A protein surface built largely from proline, glycine and small aliphatic residues poses a particular problem for recognition. It offers few charges to pair with, so a partner must rely mostly on shallow nonpolar patches and exposed backbone. The site considered here, on a TonB C-terminal domain-containing protein from Hymenobacter coccineus, is of this kind: mainly loops, with a short stretch of helix.

The target sequence is: MGRVAGVAVVPTAPAETATAAQRLAFTVPPNSAVVGAMPAGPTLAPAPVGGLGPLRDQLRREAAEFVPEDAPLKGSVRVRFTVGSDGKFSNLKVVRGLRADYDAEALRLVCEGPSWVPGVAGGRRAALPVELDVVF

The starting design, a minibinder of 94 residues, is: SHLEELRALMAKYPPSEDDEPGKYQDWLVARIMARINDAFAGLSIAEQIRRRREVLAEYRRVLREEPLSDEERSYFERLVRSMMKDIRRLEREQ

The predicted pose of the binder on its target:
């Protein structure tokens, strides 16, 4: 069981990672006579093994222990990865950086962090993107 | 109840025909354990142990007293083992 690290988890696909077609597939048609959104199929975001709360707590502790190579900065690094239907994640990258040393640390904390439970889209376990802010 | 939770999750998120053997079962147990871990986040270690022992006792009651399918029994046996592992980890941290 990997370590649990804490900071806000963004379980839904962000706008910059979703295609326009994917966003349009989930929108309510304009001028609908019925007030309300089209029903979405059952969905669940991917979740870290051990839970979101413990993940946030661990990330907070580990980020606070980081000793930067240059003058300290305050800020966050946003990382993105895909949690596969088998629970393995891939395509881990920084999508909003702070500085190279903080970016490398954020990637390390996520890489060495917990395993992940797949999410659900369209009623099925699916490969889904996750964005995670590591706050320093 | 925990048995109702298991049955509700299986109904809402059923297995698919292309699941590899055991993958759905692993997923379901992991979802339940993640929910429990989130529910107990922020509690003291002593309180987390107490709450987890209550959950463990209920899992054992379900195994003893409820009419379970073989699959349902397997899930609760896995949940018992996972909860015992978490309790032992917390006891070492105390």
């Amino acid at each position: 069981m990997g370590r649990v690290a804490g900071v806000a988890v963004v379980p839904t696909a962000p706008a910059e990672t979703a295609t326009a077609a994917q966003r349009l597939a989930f929108t309510v048609p304009p001028n609908s006579a019925v007030v309300g959104a089209m029903p979405a199929g059952p969905t669940l975001a991917p979740a870290p093994v051990g839970g979101l709360g413990p993940l946030r707590d661990q990330l907070r502790r580990e980020a606070a222990e980081f000793v930067p190579e240059d003058a300290p900065l305050k800020g966050s690094v946003r990382v993105r990865f895909t949690v596969g239907s088998d629970g393995k994640f891939s395509n881990l990258k920084v999508v909003r950086g702070l500085r190279a040393d903080y970016d490398a640390e954020a990637l390390r904390l996520v890489c060495e962090g917990p395993s992940w439970v797949p999410g659900v889209a369209g009623g099925r376990r699916a490969a889904l993107p996750v964005e995670l802010d590591v706050v320093f | 109840s925990h048995l109702e939770e298991l049955r509700a999750l299986m109904a809402k998120y059923p297995p698919s025909e292309d699941d590899e053997p055991g993958k759905y079962q692993d997923w379901l147990v992991a979802r339940i354990m993640a929910r429990i871990n989130d529910a107990f986040a922020g509690l003291s270690i002593a309180e987390q142990i107490r709450r987890r022992r209550e959950v463990l006792a209920e899992y054992r009651r379900v195994l003893r007293e409820e009419p379970l399918s073989d699959e349902e029994r397997s899930y609760f046996e896995r949940l018992v083992r996972s909860m015992m592992k978490d309790i032992r980890r917390l006891e070492r941290e105390q």

Every structure here is a prediction, and every statement about binding is inferred from those structures without measurement. The binder meets the target chiefly through its second helix, helped by the end of the first helix and the loop between them. Each variant carries one mutation in the binder and is compared with the reference, the best design up to that point.

The first variant is R31Y. In the binder's second helix, R31 lies against target L44 and V117 and hydrogen bonds to the backbone of A45 and P118. Predicted binding is reduced, and the variant has no reliable placement on the target. A rigid phenol probably cannot reproduce the way arginine reaches the backbone of two separate loops.

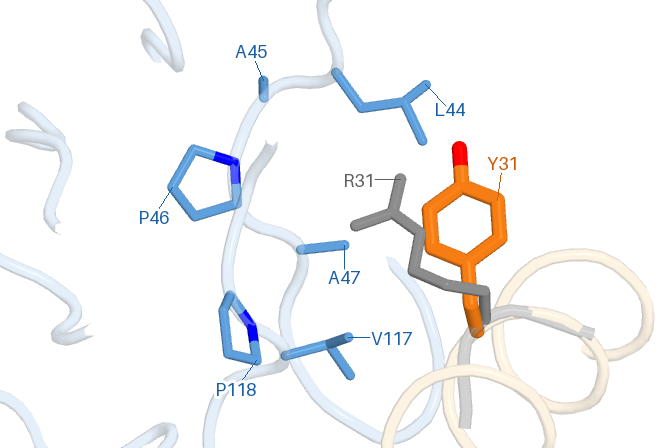
R31Y laid onto the reference pose near target L44, A45, V117 and P118, with the old side chain gray, the new one orange and target residues blue. The close-ups each come from a single predicted structure, whose polar contacts are dashed; some don't hold up in repeat predictions, and the text doesn't count them.

K12H alters a lysine in the first helix that rests on target P42. Predicted binding is essentially unchanged. The binder shifts, H12 only grazes target G123, and binder Y13 also leaves P42, which suggests that contact with this proline is dispensable.

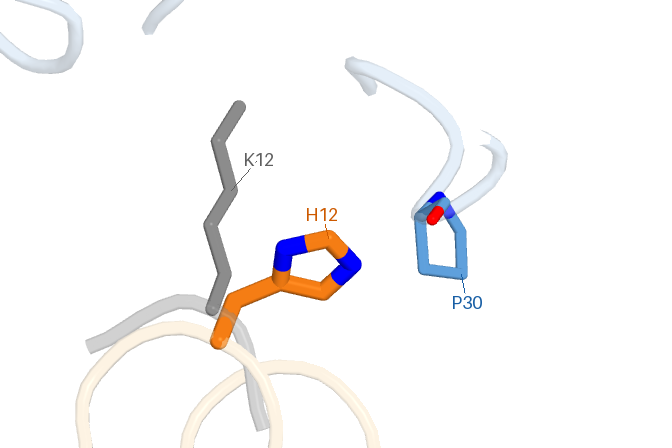
K12H, with the old binder laid onto the new pose and target P30 drawn.

Y24F removes the hydroxyl from a second-helix tyrosine that just brushes target R125. The variant comes out behind in the prediction, with no trustworthy pose. So faint a contact does not explain the result, though the hydroxyl may help organize this end of the binder.

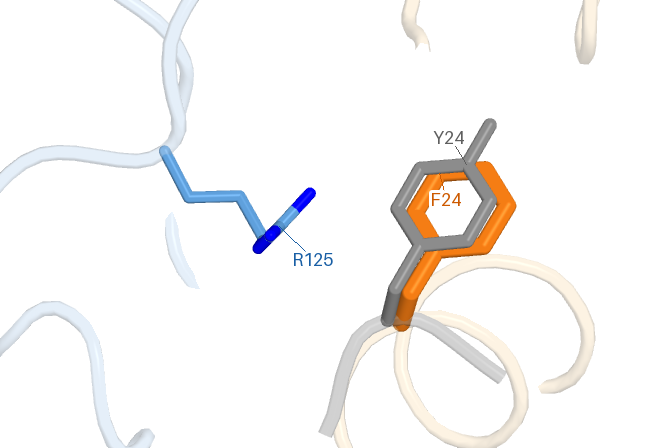
Y24F laid onto the reference pose beside target R125.

Near the binder's N-terminus, H2K replaces a histidine that makes no persistent contact with the target. Computed binding goes up, and this variant becomes the reference. K2 makes no lasting contact either, and binder A41 loses its packing against target P54, so the interface offers no explanation for the gain.

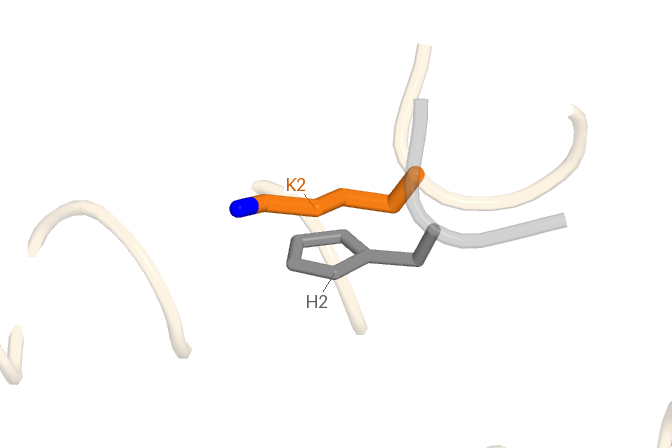
H2K, with no target residue near enough to be drawn.

R31H puts histidine in place of the arginine that covers target L44 and V117 and bonds to the A45 and P118 backbone. Predicted affinity decreases sharply, and no dependable pose emerges. Histidine can donate hydrogen bonds, but it is short and mostly neutral, and likely cannot span the gap between the loops.

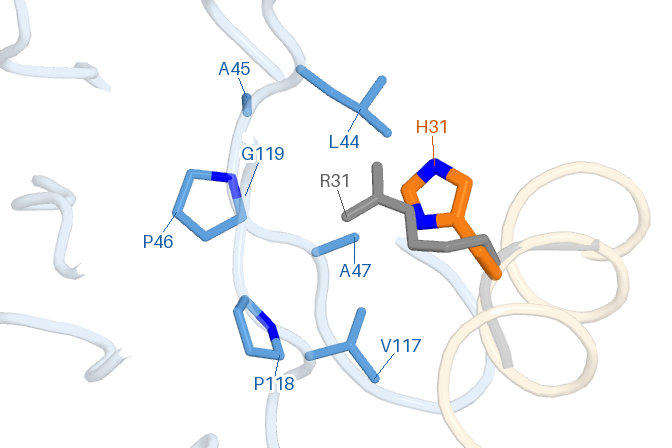
R31H laid onto the reference pose near target L44, A45, V117 and P118.

D38N exchanges a carboxylate for an amide in the second helix. D38 packs against target G51 and L52 and hydrogen bonds to the backbone of L52 and G53. The variant comes out far behind in the prediction. N38 keeps only the bond to G53, and new contacts from binder N37 to the V49 backbone and from binder A41 to G53 do not compensate. L52 and G53 begin a target helix, where free NH groups and a partial positive charge suit an anion, so aspartate probably serves as a helix cap.

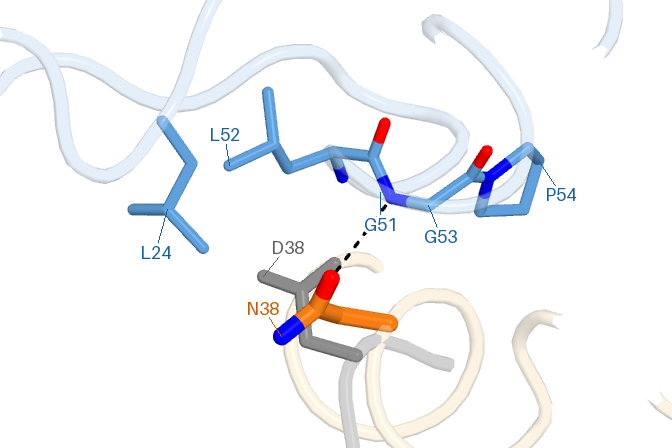
D38N with target G51, L52, G53 and P54.

A34I enlarges a second-helix alanine that only skims target P48, G50 and G51. Predicted binding is greatly improved, and the mutation joins H2K in the reference. I34 packs against target A47, P48, V49 and V117, while binder A41 regains P54. The branched hydrocarbon appears to fill a nonpolar hollow between the two loops that a methyl group leaves mostly empty.

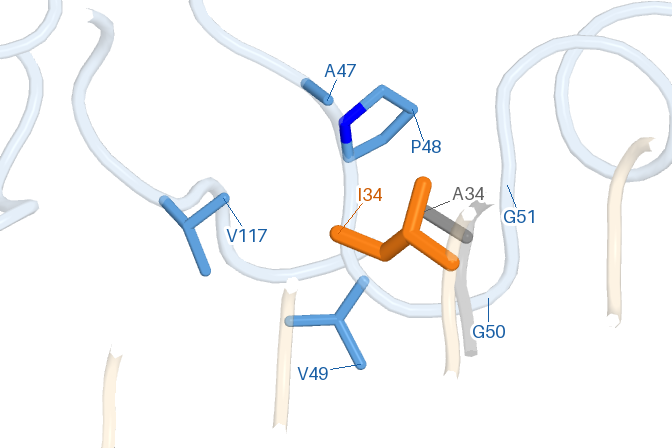
A34I with target A47 through G51 and V117.

In the loop after the first helix, P15T replaces a proline with no sustained target contact. Computed binding goes down steeply. T15 has no such contact either, so the cause is not visible at the interface. Proline may stiffen the loop that presents binder Y13 and D19.

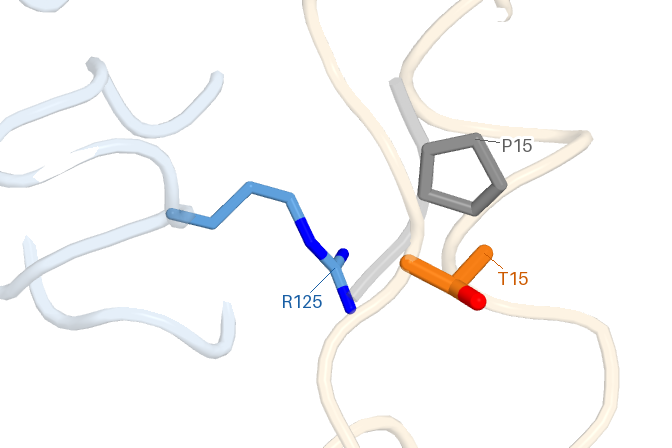
P15T with target R125.

L9A trims a first-helix leucine that has no regular contact with the target. Predicted affinity decreases. A9 also stays clear of the target, yet the pose shifts, perhaps because leucine supports the packing of the binder's own helices.

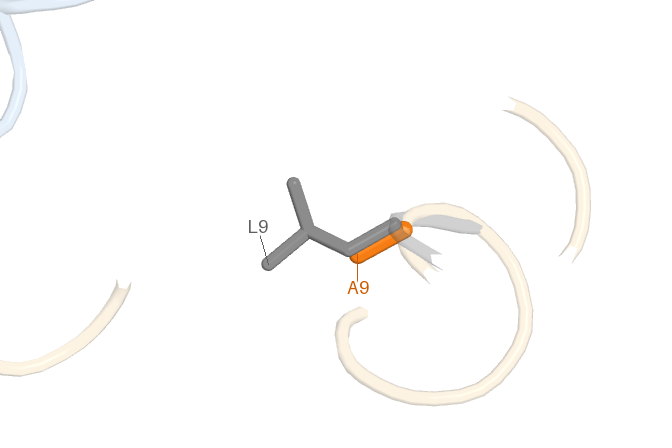
L9A, with the old binder laid onto the new pose and no target residue close enough to show.

R31H is now made in the reference containing I34, where R31 still touches target L44 and V117 and bonds to the backbone of A45 and P118. Predicted binding is again greatly reduced, and the pose is uncertain. The added packing at position 34 evidently cannot stand in for the arginine.

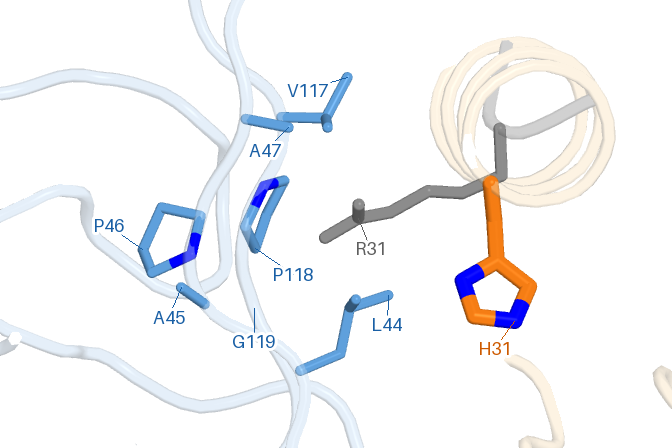
R31H in the I34 background, near target L44, A45, V117 and P118.

W27E turns an aromatic residue of the second helix into an acid. W27 contacts target L44, P118, V120 and R125 and hydrogen bonds to the P118 backbone. Computed binding goes down by a wide margin. E27 forms a salt bridge with R125, but the binder moves, its K12 and Y13 leave P42, and its I34 leaves V117. An ion pair seems a poor exchange for an indole that both covers nonpolar surface and satisfies a backbone carbonyl.

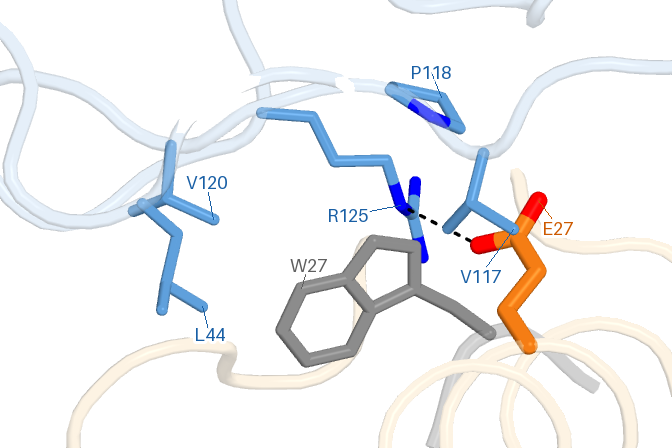
W27E with target L44, V117, P118, V120 and R125.

Y24W enlarges the tyrosine that, in the present reference, packs against target R125. In the prediction it comes out well behind. W24 still lies on R125, while binder K12 and Y13 lose P42. The larger ring may disturb the binder's seating, although both tryptophan and phenylalanine also lack the tyrosine hydroxyl, which could be the common cause.

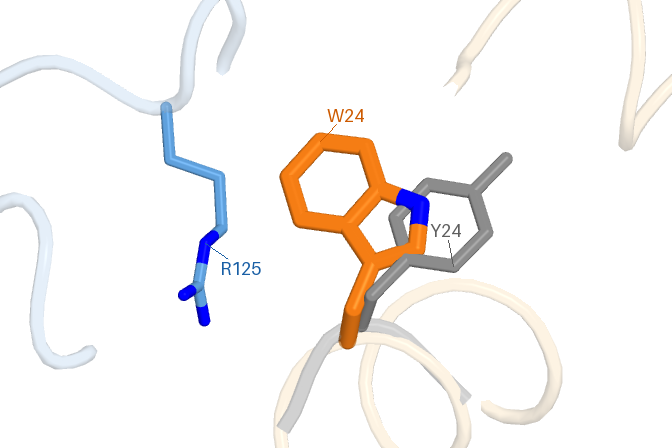
Y24W beside target R125.

R31I substitutes a branched hydrocarbon for the arginine that packs against target L44 and V117 and bonds to A45 and P118. Predicted binding is reduced. I31 keeps L44 but loses V117 and has no side-chain donor for the backbone. Taken with tyrosine and histidine, this suggests that the position needs both reach and hydrogen bonding.

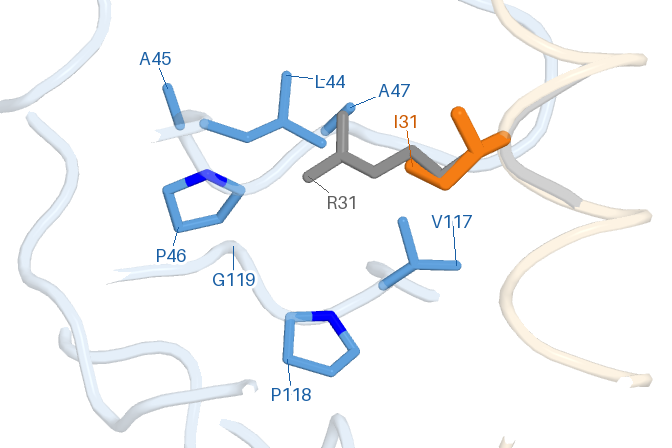
R31I near target L44, A45, V117 and P118.

N37T alters a second-helix asparagine that lies against target G50 and hydrogen bonds to its backbone. Predicted affinity decreases. T37 touches G50 and P54, but the hydrogen bond is gone, presumably because its hydroxyl does not extend as far as the amide.

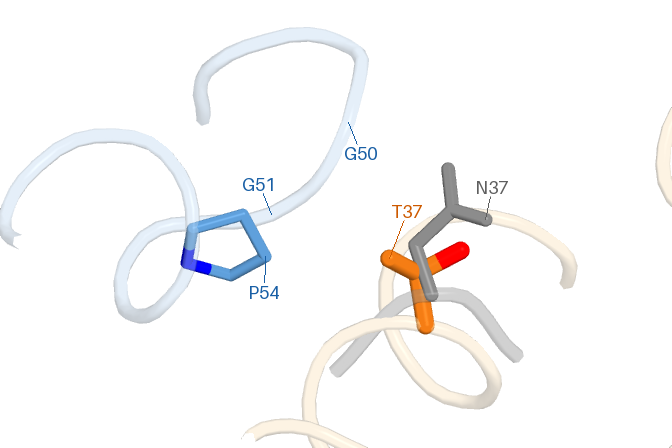
N37T with target G50, G51 and P54.

K12M gives an uncharged chain to the position where lysine rests on target P42. Computed binding goes down. M12 moves onto L44 and the pose shifts. Binder Y13 trades P42 for R125 and a bond to the P118 backbone, while binder W27 gains target D86 but loses L44 and its own bond to P118. The more hydrophobic residue may draw the binder into a register that unseats the tryptophan.

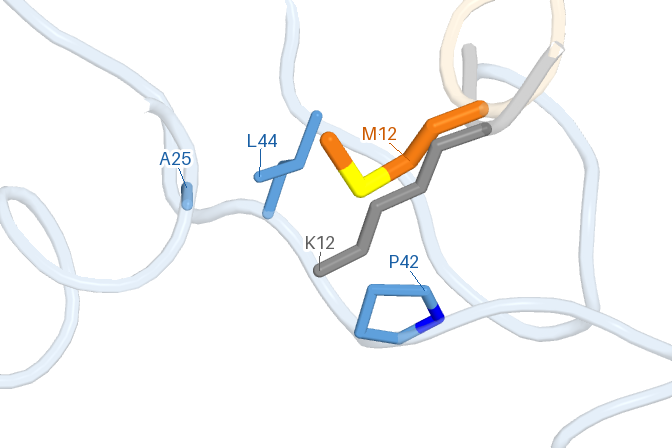
K12M, with the old binder laid onto the new pose and target A25, P42 and L44 drawn.

D19Y replaces the loop aspartate that forms a salt bridge with target R125. Predicted binding is strongly reduced, and the binder cannot be placed with confidence. Loss of the ion pair is the likely cause, though a bulky ring may also distort the loop.

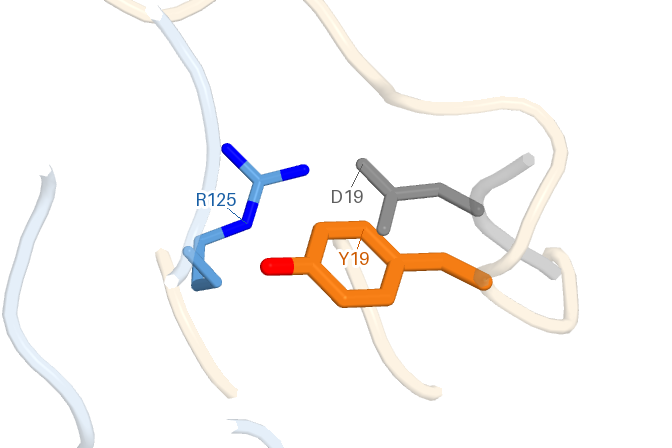
D19Y laid onto the reference pose beside target R125.

D38S shortens the aspartate that touches target G51 and bonds to the backbone of L52 and G53. Predicted affinity decreases markedly. S38 holds no stable contact, and binder A41 loses P54, although binder A30 gains V117. Since asparagine also falls short, a neutral polar group seems insufficient at the start of this target helix.

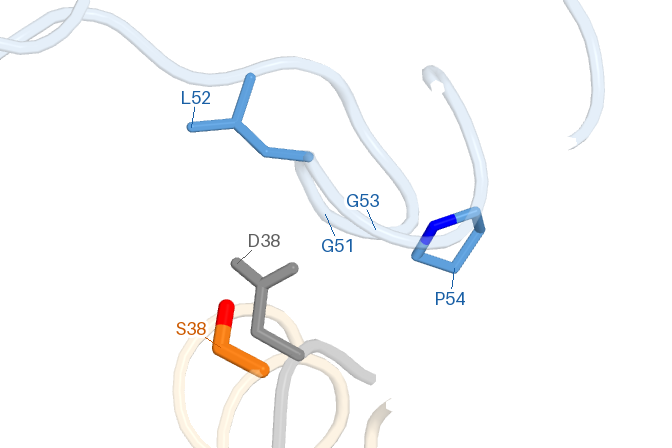
D38S with target G51, L52, G53 and P54.

K12R swaps one basic residue for another where lysine lies on target P42. The variant comes out level with the reference in the prediction. R12 makes only glancing contact with P42. As with histidine, a polar side chain appears acceptable here even without close packing.

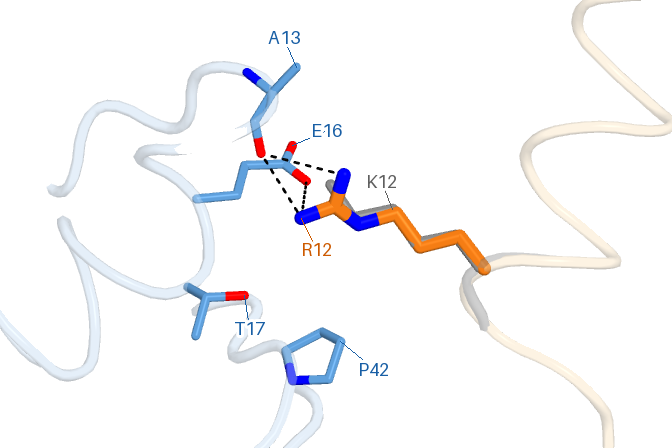
K12R, with the old binder laid onto the new pose and target A13, E16, T17 and P42 drawn.

K23L replaces a second-helix lysine that lies just within reach of target D86. Computed binding goes down substantially. L23 has no consistent target contact. The lysine may supply a loose electrostatic attraction, but the contacts alone do not account for so large an effect.

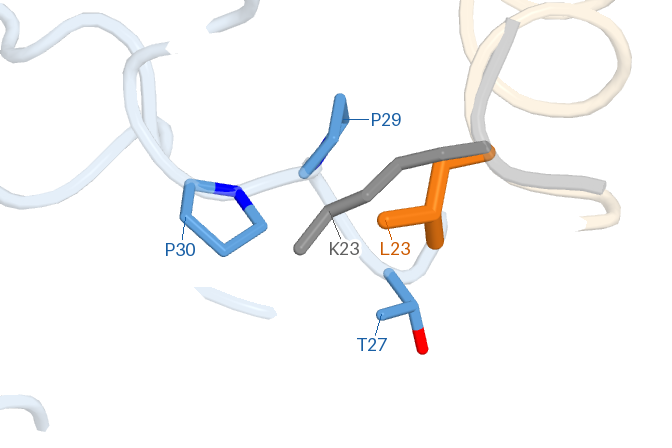
K23L, with the old binder laid onto the new pose and target T27, P29 and P30 drawn.

The best design overall carries H2K and A34I. It comes out far ahead of the starting design in the prediction, and its interface is modelled with confidence.

Its sequence is: SKLEELRALMAKYPPSEDDEPGKYQDWLVARIMIRINDAFAGLSIAEQIRRRREVLAEYRRVLREEPLSDEERSYFERLVRSMMKDIRRLEREQ

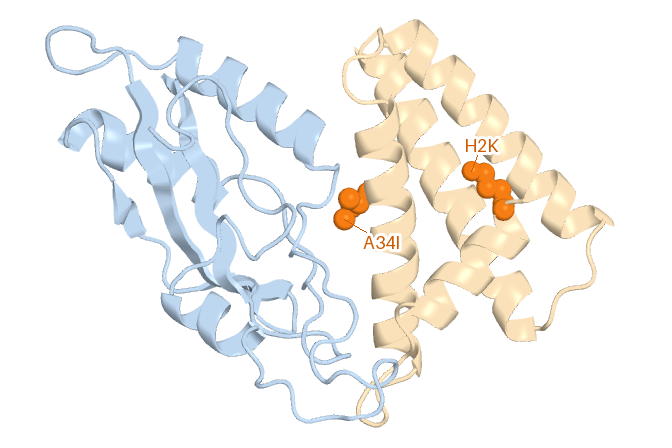
The final complex, with the target pale blue, the binder pale orange and the side chains that differ from the start as orange spheres.

For this target, the predictions favor a helix that combines nonpolar packing with hydrogen bonds to exposed backbone. Binder position 27 calls for tryptophan over target L44, P118 and V120, position 31 for arginine reaching the backbone of A45 and P118, and position 34 for a branched hydrophobe such as isoleucine against A47, P48, V49 and V117. Farther along, binder N37 supplies an amide for the G50 backbone and binder D38 a carboxylate for the helix beginning at L52 and G53. At the opposite end, target R125 is best met by the binder's acidic D19 and aromatic Y24.

Binder position 12 tolerates lysine, arginine or histidine, but methionine is disfavored. The predictions also favor lysine at position 2 and keeping L9, P15 and K23, although these touch the target little or not at all. The changes to avoid are those that neutralize the binder's interface acids, give up its hydrogen bonds to target backbone, or put a charge in place of its central tryptophan. Even near matches, such as asparagine for D38 or phenylalanine for Y24, lower predicted binding.